# Fitting a nanobody to a pyridoxamine 5'-phosphate oxidase domain

The surface this nanobody covers has two characters: a helical patch rich in aromatic side chains, and a neighboring stretch where hydrophobic residues mix with hydroxyl groups and a lysine. It belongs to a pyridoxamine 5'-phosphate oxidase N-terminal domain-containing protein from Actinomycetes.

Target sequence: MKTFDEGAARAFLAEPHVGVLAVAADGGPPAATPLWYVAEDDGTVWLVTSPTTRKARLLPGSGAATLVVHTVSPRTRFVSVDLELTDRSPATAQESRAIASRYLSGDALEGYLQFAQDHLGEEERFTFTPTRYRFADLTM

Starting nanobody: QVQLVESGGGLVQPGRSLRLSCAASGYGGLIALTAWYRQAPGKQRELVASILLDDAISYADSVKGRFTISRDNGKNTVYLQMNSLKPEDTAVYYCNVGFGDYWGQGTQVTVSS

Predicted structure:
């Protein structure tokens, strides 16, 4: 039986699964929302969101987050990665396209990009370095 | 087939509140965007509020502080709570989901004395 190692976990993150980002809150439940993310070959994780979201407001103070990604079909797998916030900058149009194109294509992609340009204001890119991976392939 | 049903419109006096609902069905997957638009007579359709998969929310300047968009637990339903209504808010309100052309038939909101 092949061990699901860190290399396999990083390959799983590179697939365009919807992840859940959890950000600790000072006293109370964390922010935990589904979202789009990018996992780069060097391990860097980044995402784009509005600065008004709860996760965006909590991240500067926390400096850390956990991203969980899982599937149940065709295989039951999950990866949980602890992340250290390393950068926060205005998102470029190229970055917005890069992340959206992982999840959308064709008219849906172009529709999203036009909507974001017209209506979402200045979005921000949050960039993280992974500090710990936890993962399993539980497929029966 | 995607189906969208708007509800909650009506005739109200200025300063009152209404709550609009957009119920979606037949959409296979997570809804990445739900938006409310409105169109007043003789005007172009304009965005009022939107909510993204990650809870990013946007409002038109004319409704900020008065309108609130939210999701319902356990349903593909998005609400628009409209407080402190003004005559200028009179319009047909439409819900739009996804980034394609999935639109409801609209619900009329009329604010007048």
């Amino acid at each position: 039986m092949k061990t699901f190692d860190e290399g396999a976990a990083r390959a799983f993150l590179a697939e365009p699964h919807v992840g859940v980002l959890a950000v600790a809150a000072d006293g109370g439940p964390p922010a935990a929302t589904p979202l789009w993310y990018v996992a780069e070959d060097d391990g860097t994780v980044w995402l784009v969101t509005s600065p008004t979201t709860r996760k965006a407001r909590l991240l500067p103070g926390s400096g850390a987050a956990t991203l969980v990604v899982h599937t149940v079909s065709p295989r039951t797998r999950f990866v949980s990665v602890d992340l250290e916030l390393t950068d926060r900058s205005p998102a470029t149009a190229q970055e917005s396209r890069a992340i959206a194109s992982r999840y959308l294509s064709g008219d849906a992609l172009e529709g999203y990009l036009q909507f974001a340009q017209d209506h979402l204001g200045e979005e921000e890119r949050f960039t993280f370095t992974p500090t710990r991976y936890r993962f399993a392939d539980l497929t029966m | 087939q995607v189906q969208l049903v708007e509800s909650g419109g009506g005739l109200v006096q200025p300063g009152r509140s209404l709550r609009l609902s957009c119920a979606a069905s037949g959409y296979g997957g997570l809804i990445a965007l739900t938006a409310w638009y409105r169109q007043a007579p003789g005007k172009q359709r304009e965005l009022v509020a939107s909510i993204l998969l990650d809870d990013a929310i946007s409002y038109a300047d004319s409704v900020k502080g008065r309108f609130t968009i939210s999701r319902d637990n356990g349903k593909n339903t998005v609400y628009l709570q409209m407080n402190s209504l003004k005559p200028e808010d009179t319009a047909v309100y439409y819900c739009n989901v996804g980034f394609g052309d999935y639109w409801g038939q609209g619900t009329q909101v009329t604010v007048s004395s």

Residues are numbered sequentially along each chain, without an antibody numbering scheme. Every structure, gain, loss and neutral effect here is computed rather than measured. Each design modifies the best one so far, called the reference.

## The CDR2 and CDR1 contacts

Is D54E bad news for binding?

Result: Yes, the prediction is far worse. Binder Asp54 hydrogen-bonds to target Thr49 and holds target Lys55 through a salt bridge and a backbone hydrogen bond. With glutamate, no reliable binding arrangement emerges. The charge is unchanged, so the extra methylene probably spoils the geometry.

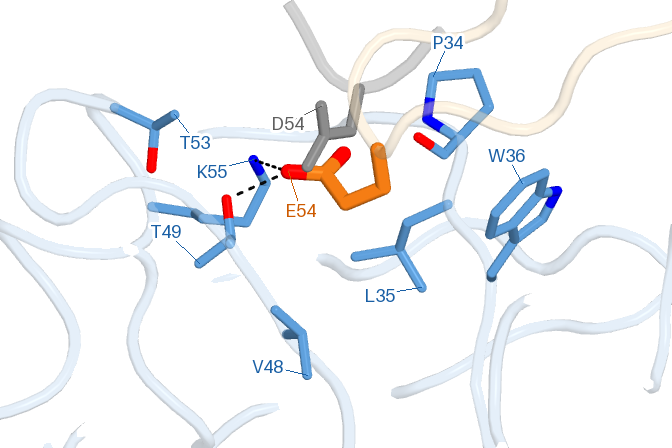
D54E, with the old side chain gray, the new one orange, and target residues including Thr49 and Lys55 blue. The close-ups each come from a single predicted structure, whose polar contacts are dashed; a bond that most other predictions lack is treated as absent in the text.

How does A32G+S50N change affinity?

Result: It is predicted to fall sharply. In the reference, binder Ala32 grazes target Trp36, and binder Ser50 lies against target Phe115. The variant cannot be placed with confidence. Glycine may loosen CDR1, or asparagine may crowd the phenylalanine.

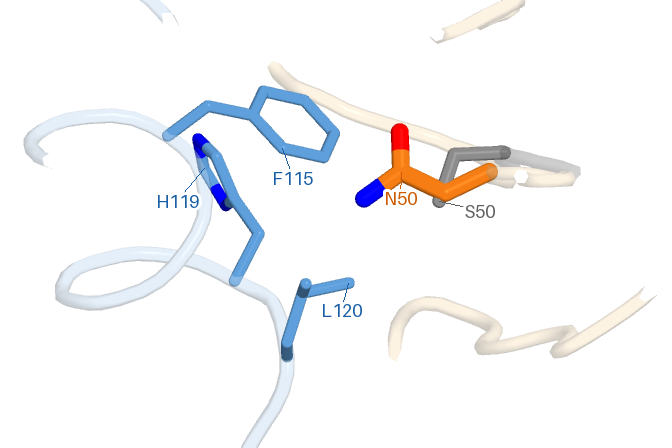
S50N laid onto the earlier pose, beside target Phe115, His119 and Leu120.

L30I: keep or toss?

Result: Either, since predicted binding is about the same. Both isomers touch target Val18, which seems indifferent to where the side chain branches. The reference retains Leu30.

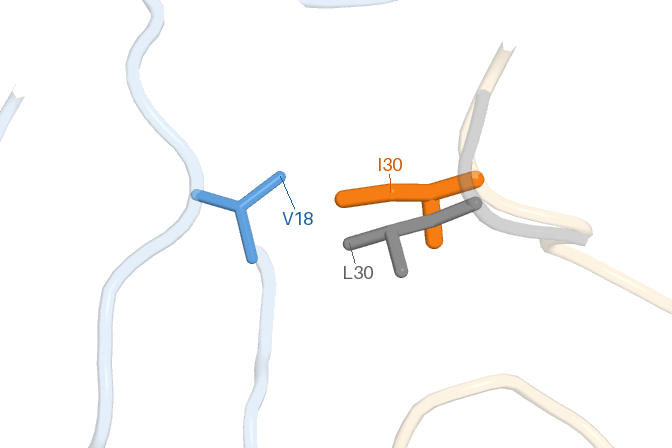
L30I beside target Val18.

## Around the target's aromatic helix

Any binding benefit from F99V?

Result: Yes, a predicted benefit, and this becomes the reference. Binder Phe99, in CDR3, meets target Leu104, Gly111 and Tyr112. Valine keeps the last two and trades Leu104 for Phe115. A compact hydrophobic group may sit more comfortably against this helix.

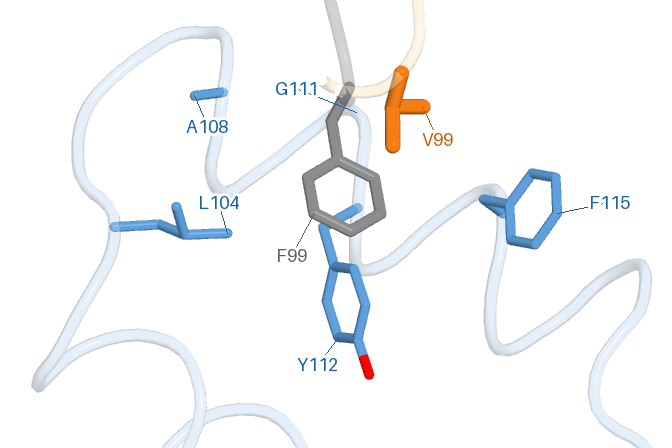
F99V among target Leu104, Gly111, Tyr112 and Phe115.

What happens to binding with A32W+V99S?

Result: Predicted binding stays put, and so does the reference. Binder Trp32 reaches beyond target Trp36 to Leu104 and Tyr112. However, Ser99 only skims the helix that valine rested on, and binder Leu53 loses target Leu35. A gain at one position may cancel a loss at the other.

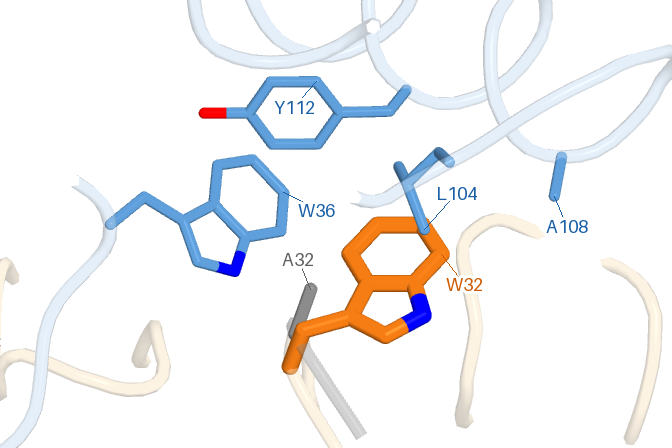
A32W near target Trp36, Leu104 and Tyr112.

Does A32I+S58T make the association less stable?

Result: No, it is modelled as more stable, and both substitutions carry forward. Binder Ile32 keeps target Trp36 and adds Leu104. Binder Thr58 gives up serine's hydrogen bond to the backbone of target His119. Better hydrophobic filling plausibly outweighs that loss, though neither substitution is tested alone.

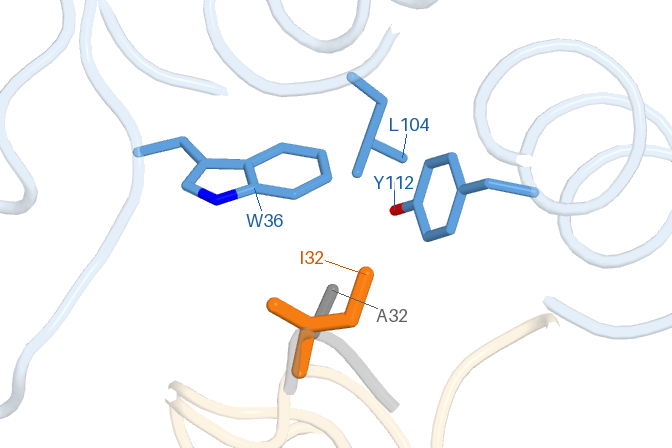
A32I near target Trp36, Leu104 and Tyr112.

Is L30P+L33Y bad news for binding?

Result: Yes, very bad news in the prediction. Binder Pro30 still touches target Val18, while Tyr33 extends leucine's contact with target Phe115 to Trp36, Leu104 and Tyr112. But the nanobody now sits differently, perhaps because the ring needs room or proline reshapes CDR1. More contacts need not mean a better fit.

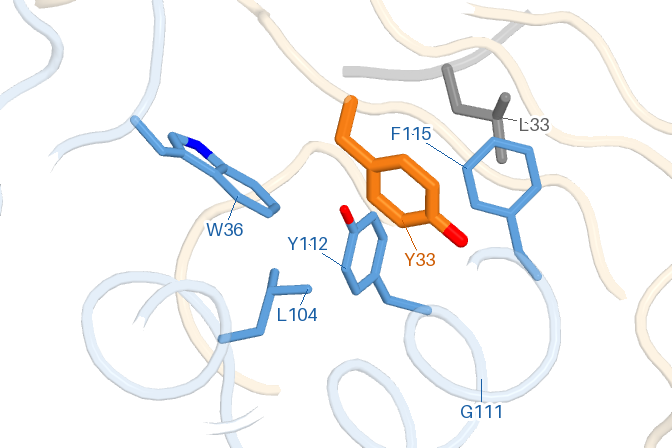
L33Y among target Trp36, Leu104, Tyr112 and Phe115.

How does L33E+S50R change affinity?

Result: A large drop is predicted. Binder Leu33 and Ser50 both lean on target Phe115, and replacing them leaves no dependable model of the complex. Burying charges beside that ring probably costs too much in lost hydration.

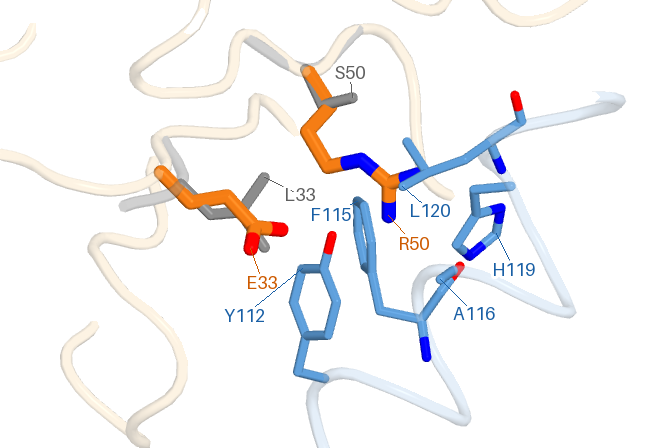
L33E+S50R laid onto the earlier pose, near target Tyr112, Phe115 and His119.

## CDR2 and CDR3

L53H+D54E: keep or toss?

Result: Toss, as computed binding is far worse. The reference has binder Leu53 against target Pro34 and binder Asp54 bonded to target Thr49 and Lys55. The variant finds no convincing placement. D54E was already damaging alone, so histidine's effect is unknown.

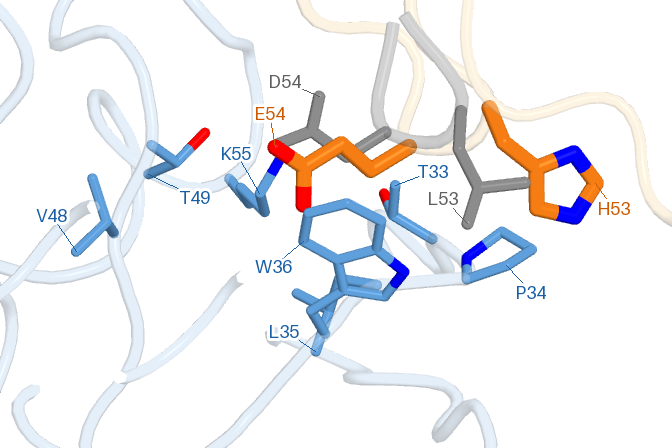
L53H+D54E near target Pro34, Thr49 and Lys55.

Any binding benefit from T58S+V99L?

Result: None. It is a predicted liability. Binder Ser58 regains its hydrogen bond to the backbone of target His119. Binder Val99 touches target Ala108, Gly111 and Tyr112 in this reference, whereas leucine meets Tyr112 and Phe115. Leucine may be too long to nestle against the target's glycine.

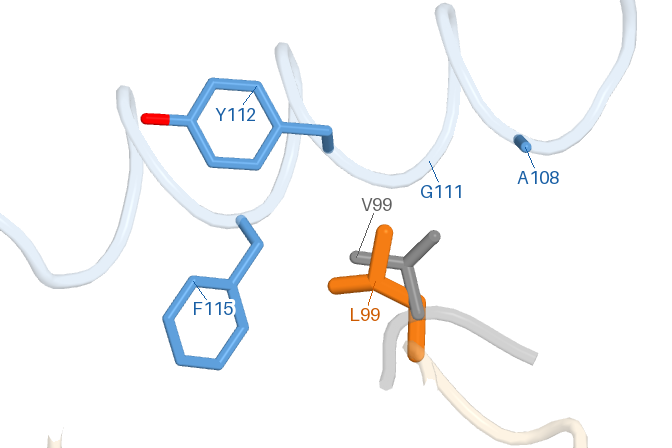
V99L beside target Ala108, Gly111, Tyr112 and Phe115.

What happens to binding with L53F+G98N?

Result: Predicted binding increases, and both substitutions join the reference. Where binder Leu53 touched target Pro34, phenylalanine also covers Leu35 and Trp36. Position 98 makes no lasting target contact either way, so the ring is the likelier contributor, though an effect on CDR3 shape is possible. Elsewhere, binder Ile32 and Leu33 gain target Tyr112 as Val99 loses it, binder Ala35 gains target Phe115, and binder Leu30 leaves target Val18.

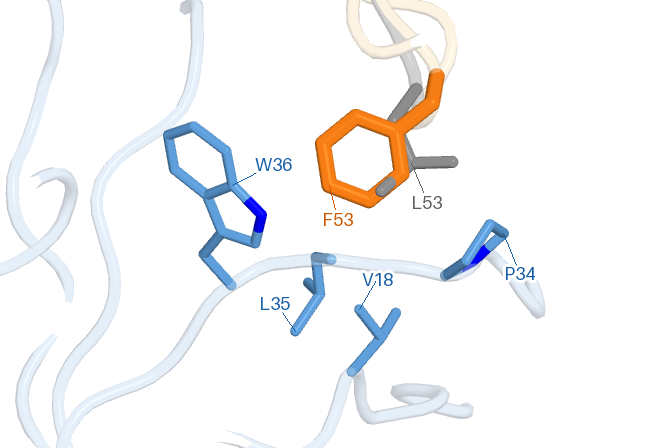
L53F near target Pro34, Leu35 and Trp36.

Does G100S make the association less stable?

Result: No, computed stability is about the same. Neither residue at this CDR3 position engages the target consistently, and the reference keeps glycine.

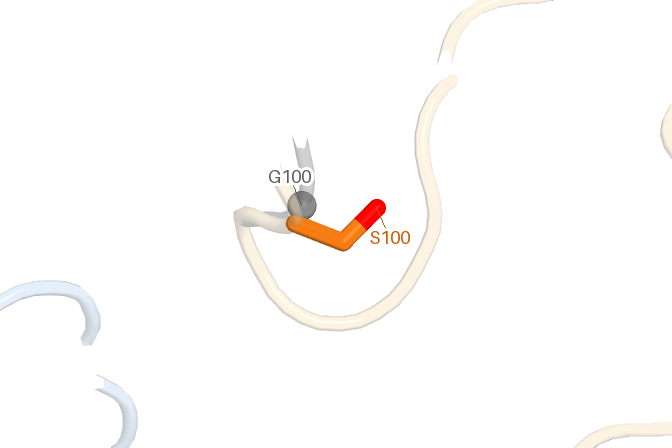
G100S, with no target residue close enough to draw.

## Around target Trp36 and Thr49

Is I32F+A56S bad news for binding?

Result: No, the prediction is good news, and this becomes the reference. Binder Phe32 adds target Leu104 to isoleucine's current partners, Trp36 and Tyr112. Binder Ala56 only brushed the target, but serine hydrogen-bonds to target Thr49 and the backbone of target Ser50. Either gain could offset the contacts lost by binder Leu33, Ala35 and Leu52.

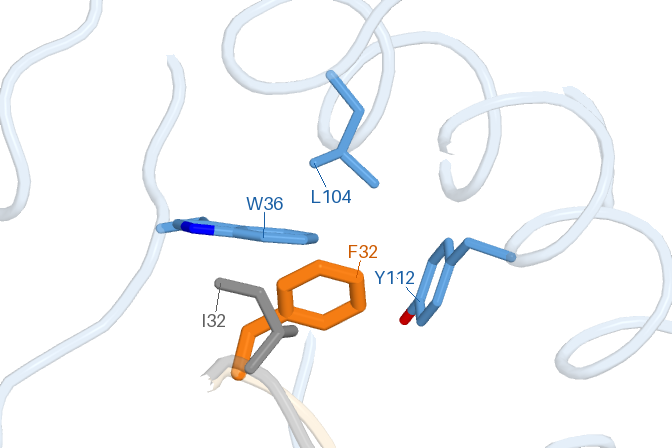
I32F among target Trp36, Leu104 and Tyr112.

How does F32I+D54Y change affinity?

Result: It is expected to fall steeply. Binder Ile32 retains only target Trp36. Tyr54 rests on target Pro34, abandoning aspartate's bonds to Thr49 and Lys55, and binder Ser56 loses its hydrogen bonds too. Binder Asp55 picks up a salt bridge to target Lys55, apparently a poor substitute for that network.

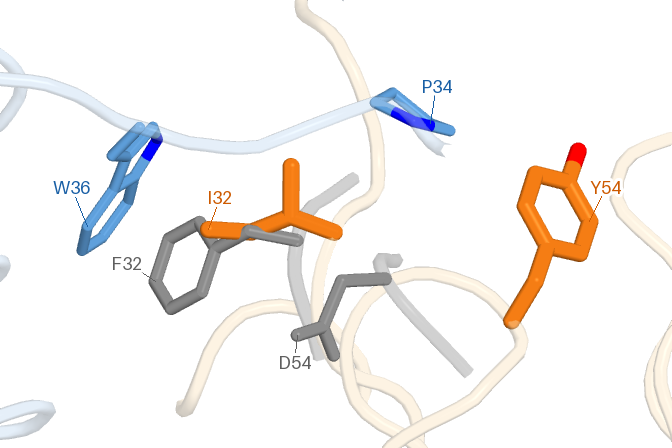
F32I+D54Y, with the old binder laid onto the new pose, near target Pro34 and Trp36.

D55S: keep or toss?

Result: Toss, since predicted binding worsens. Both side chains merely graze target Thr53, so the contacts do not explain the loss.

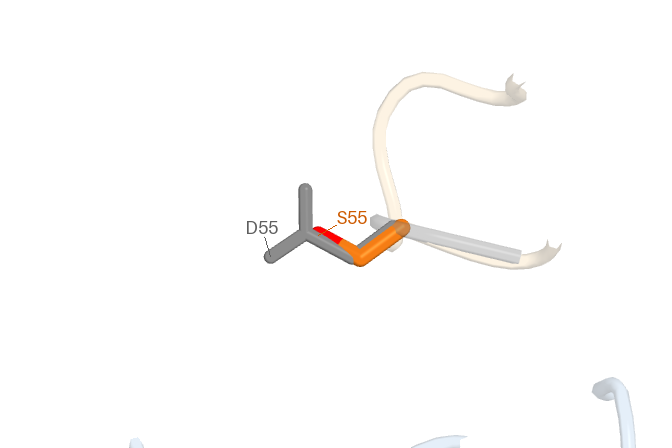
D55S, with no target residue near enough to be shown.

Any binding benefit from F32A+L33V?

Result: None, and the predicted penalty is large. Binder Ala32 keeps target Trp36 and Tyr112 but misses Leu104, while Val33 touches target Tyr112 as well as Phe115. Binder Leu30 gains target Trp36, but binder Asp54 and Ser56 lose their packing against target Lys55 and Ser50. The smaller side chains probably leave the aromatic patch underfilled.

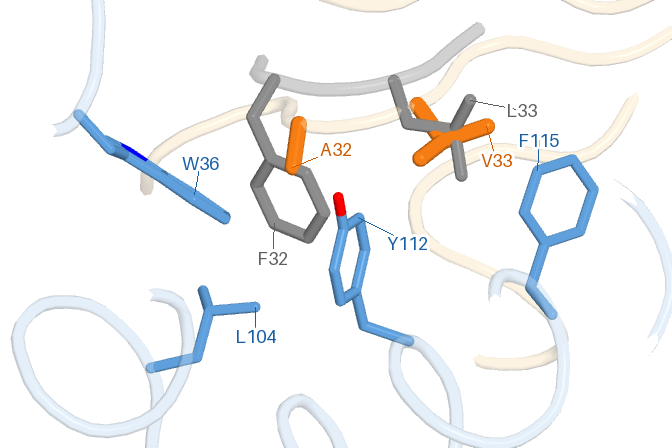
F32A+L33V among target Trp36, Leu104, Tyr112 and Phe115.

## The whole interface

The best design is the one produced by I32F+A56S. Relative to the start it carries A32F+L53F+A56S+S58T+G98N+F99V, and it is predicted to bind far better, with a confidently modelled interface.

Final sequence: QVQLVESGGGLVQPGRSLRLSCAASGYGGLIFLTAWYRQAPGKQRELVASILFDDSITYADSVKGRFTISRDNGKNTVYLQMNSLKPEDTAVYYCNVNVGDYWGQGTQVTVSS

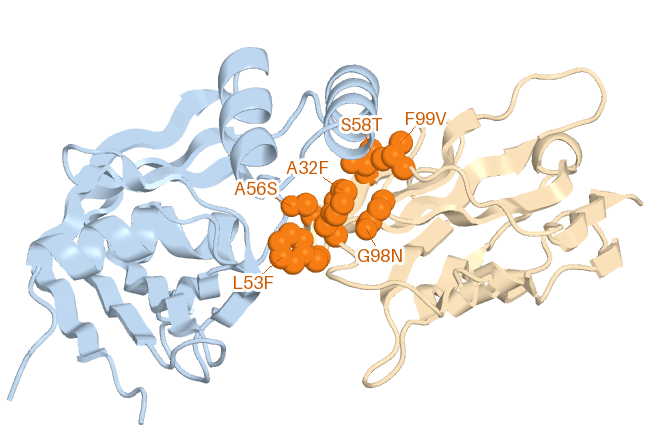
The final complex, with the target pale blue, the binder pale orange and side chains that differ from the start as orange spheres.

On the hydrophobic side, the predictions favor phenylalanine at binder position 32, against target Trp36, Leu104 and Tyr112, and at 53, across target Pro34 to Trp36. Both preferences are inferred from paired substitutions. At binder position 99, compact valine beats phenylalanine directly. Binder Leu33, Leu47 and Ser50 surround target Phe115.

On the polar side, they favor binder Asp54, whose length appears to suit target Thr49 and Lys55. They also favor keeping binder Asp55, and probably a small hydrogen-bonding serine at 56.

The predictions argue against lengthening or enlarging binder Asp54, even with its charge preserved. They also discourage replacing binder Leu33 or putting a larger polar or charged residue at binder position 50: every such design, always a paired change, fares far worse.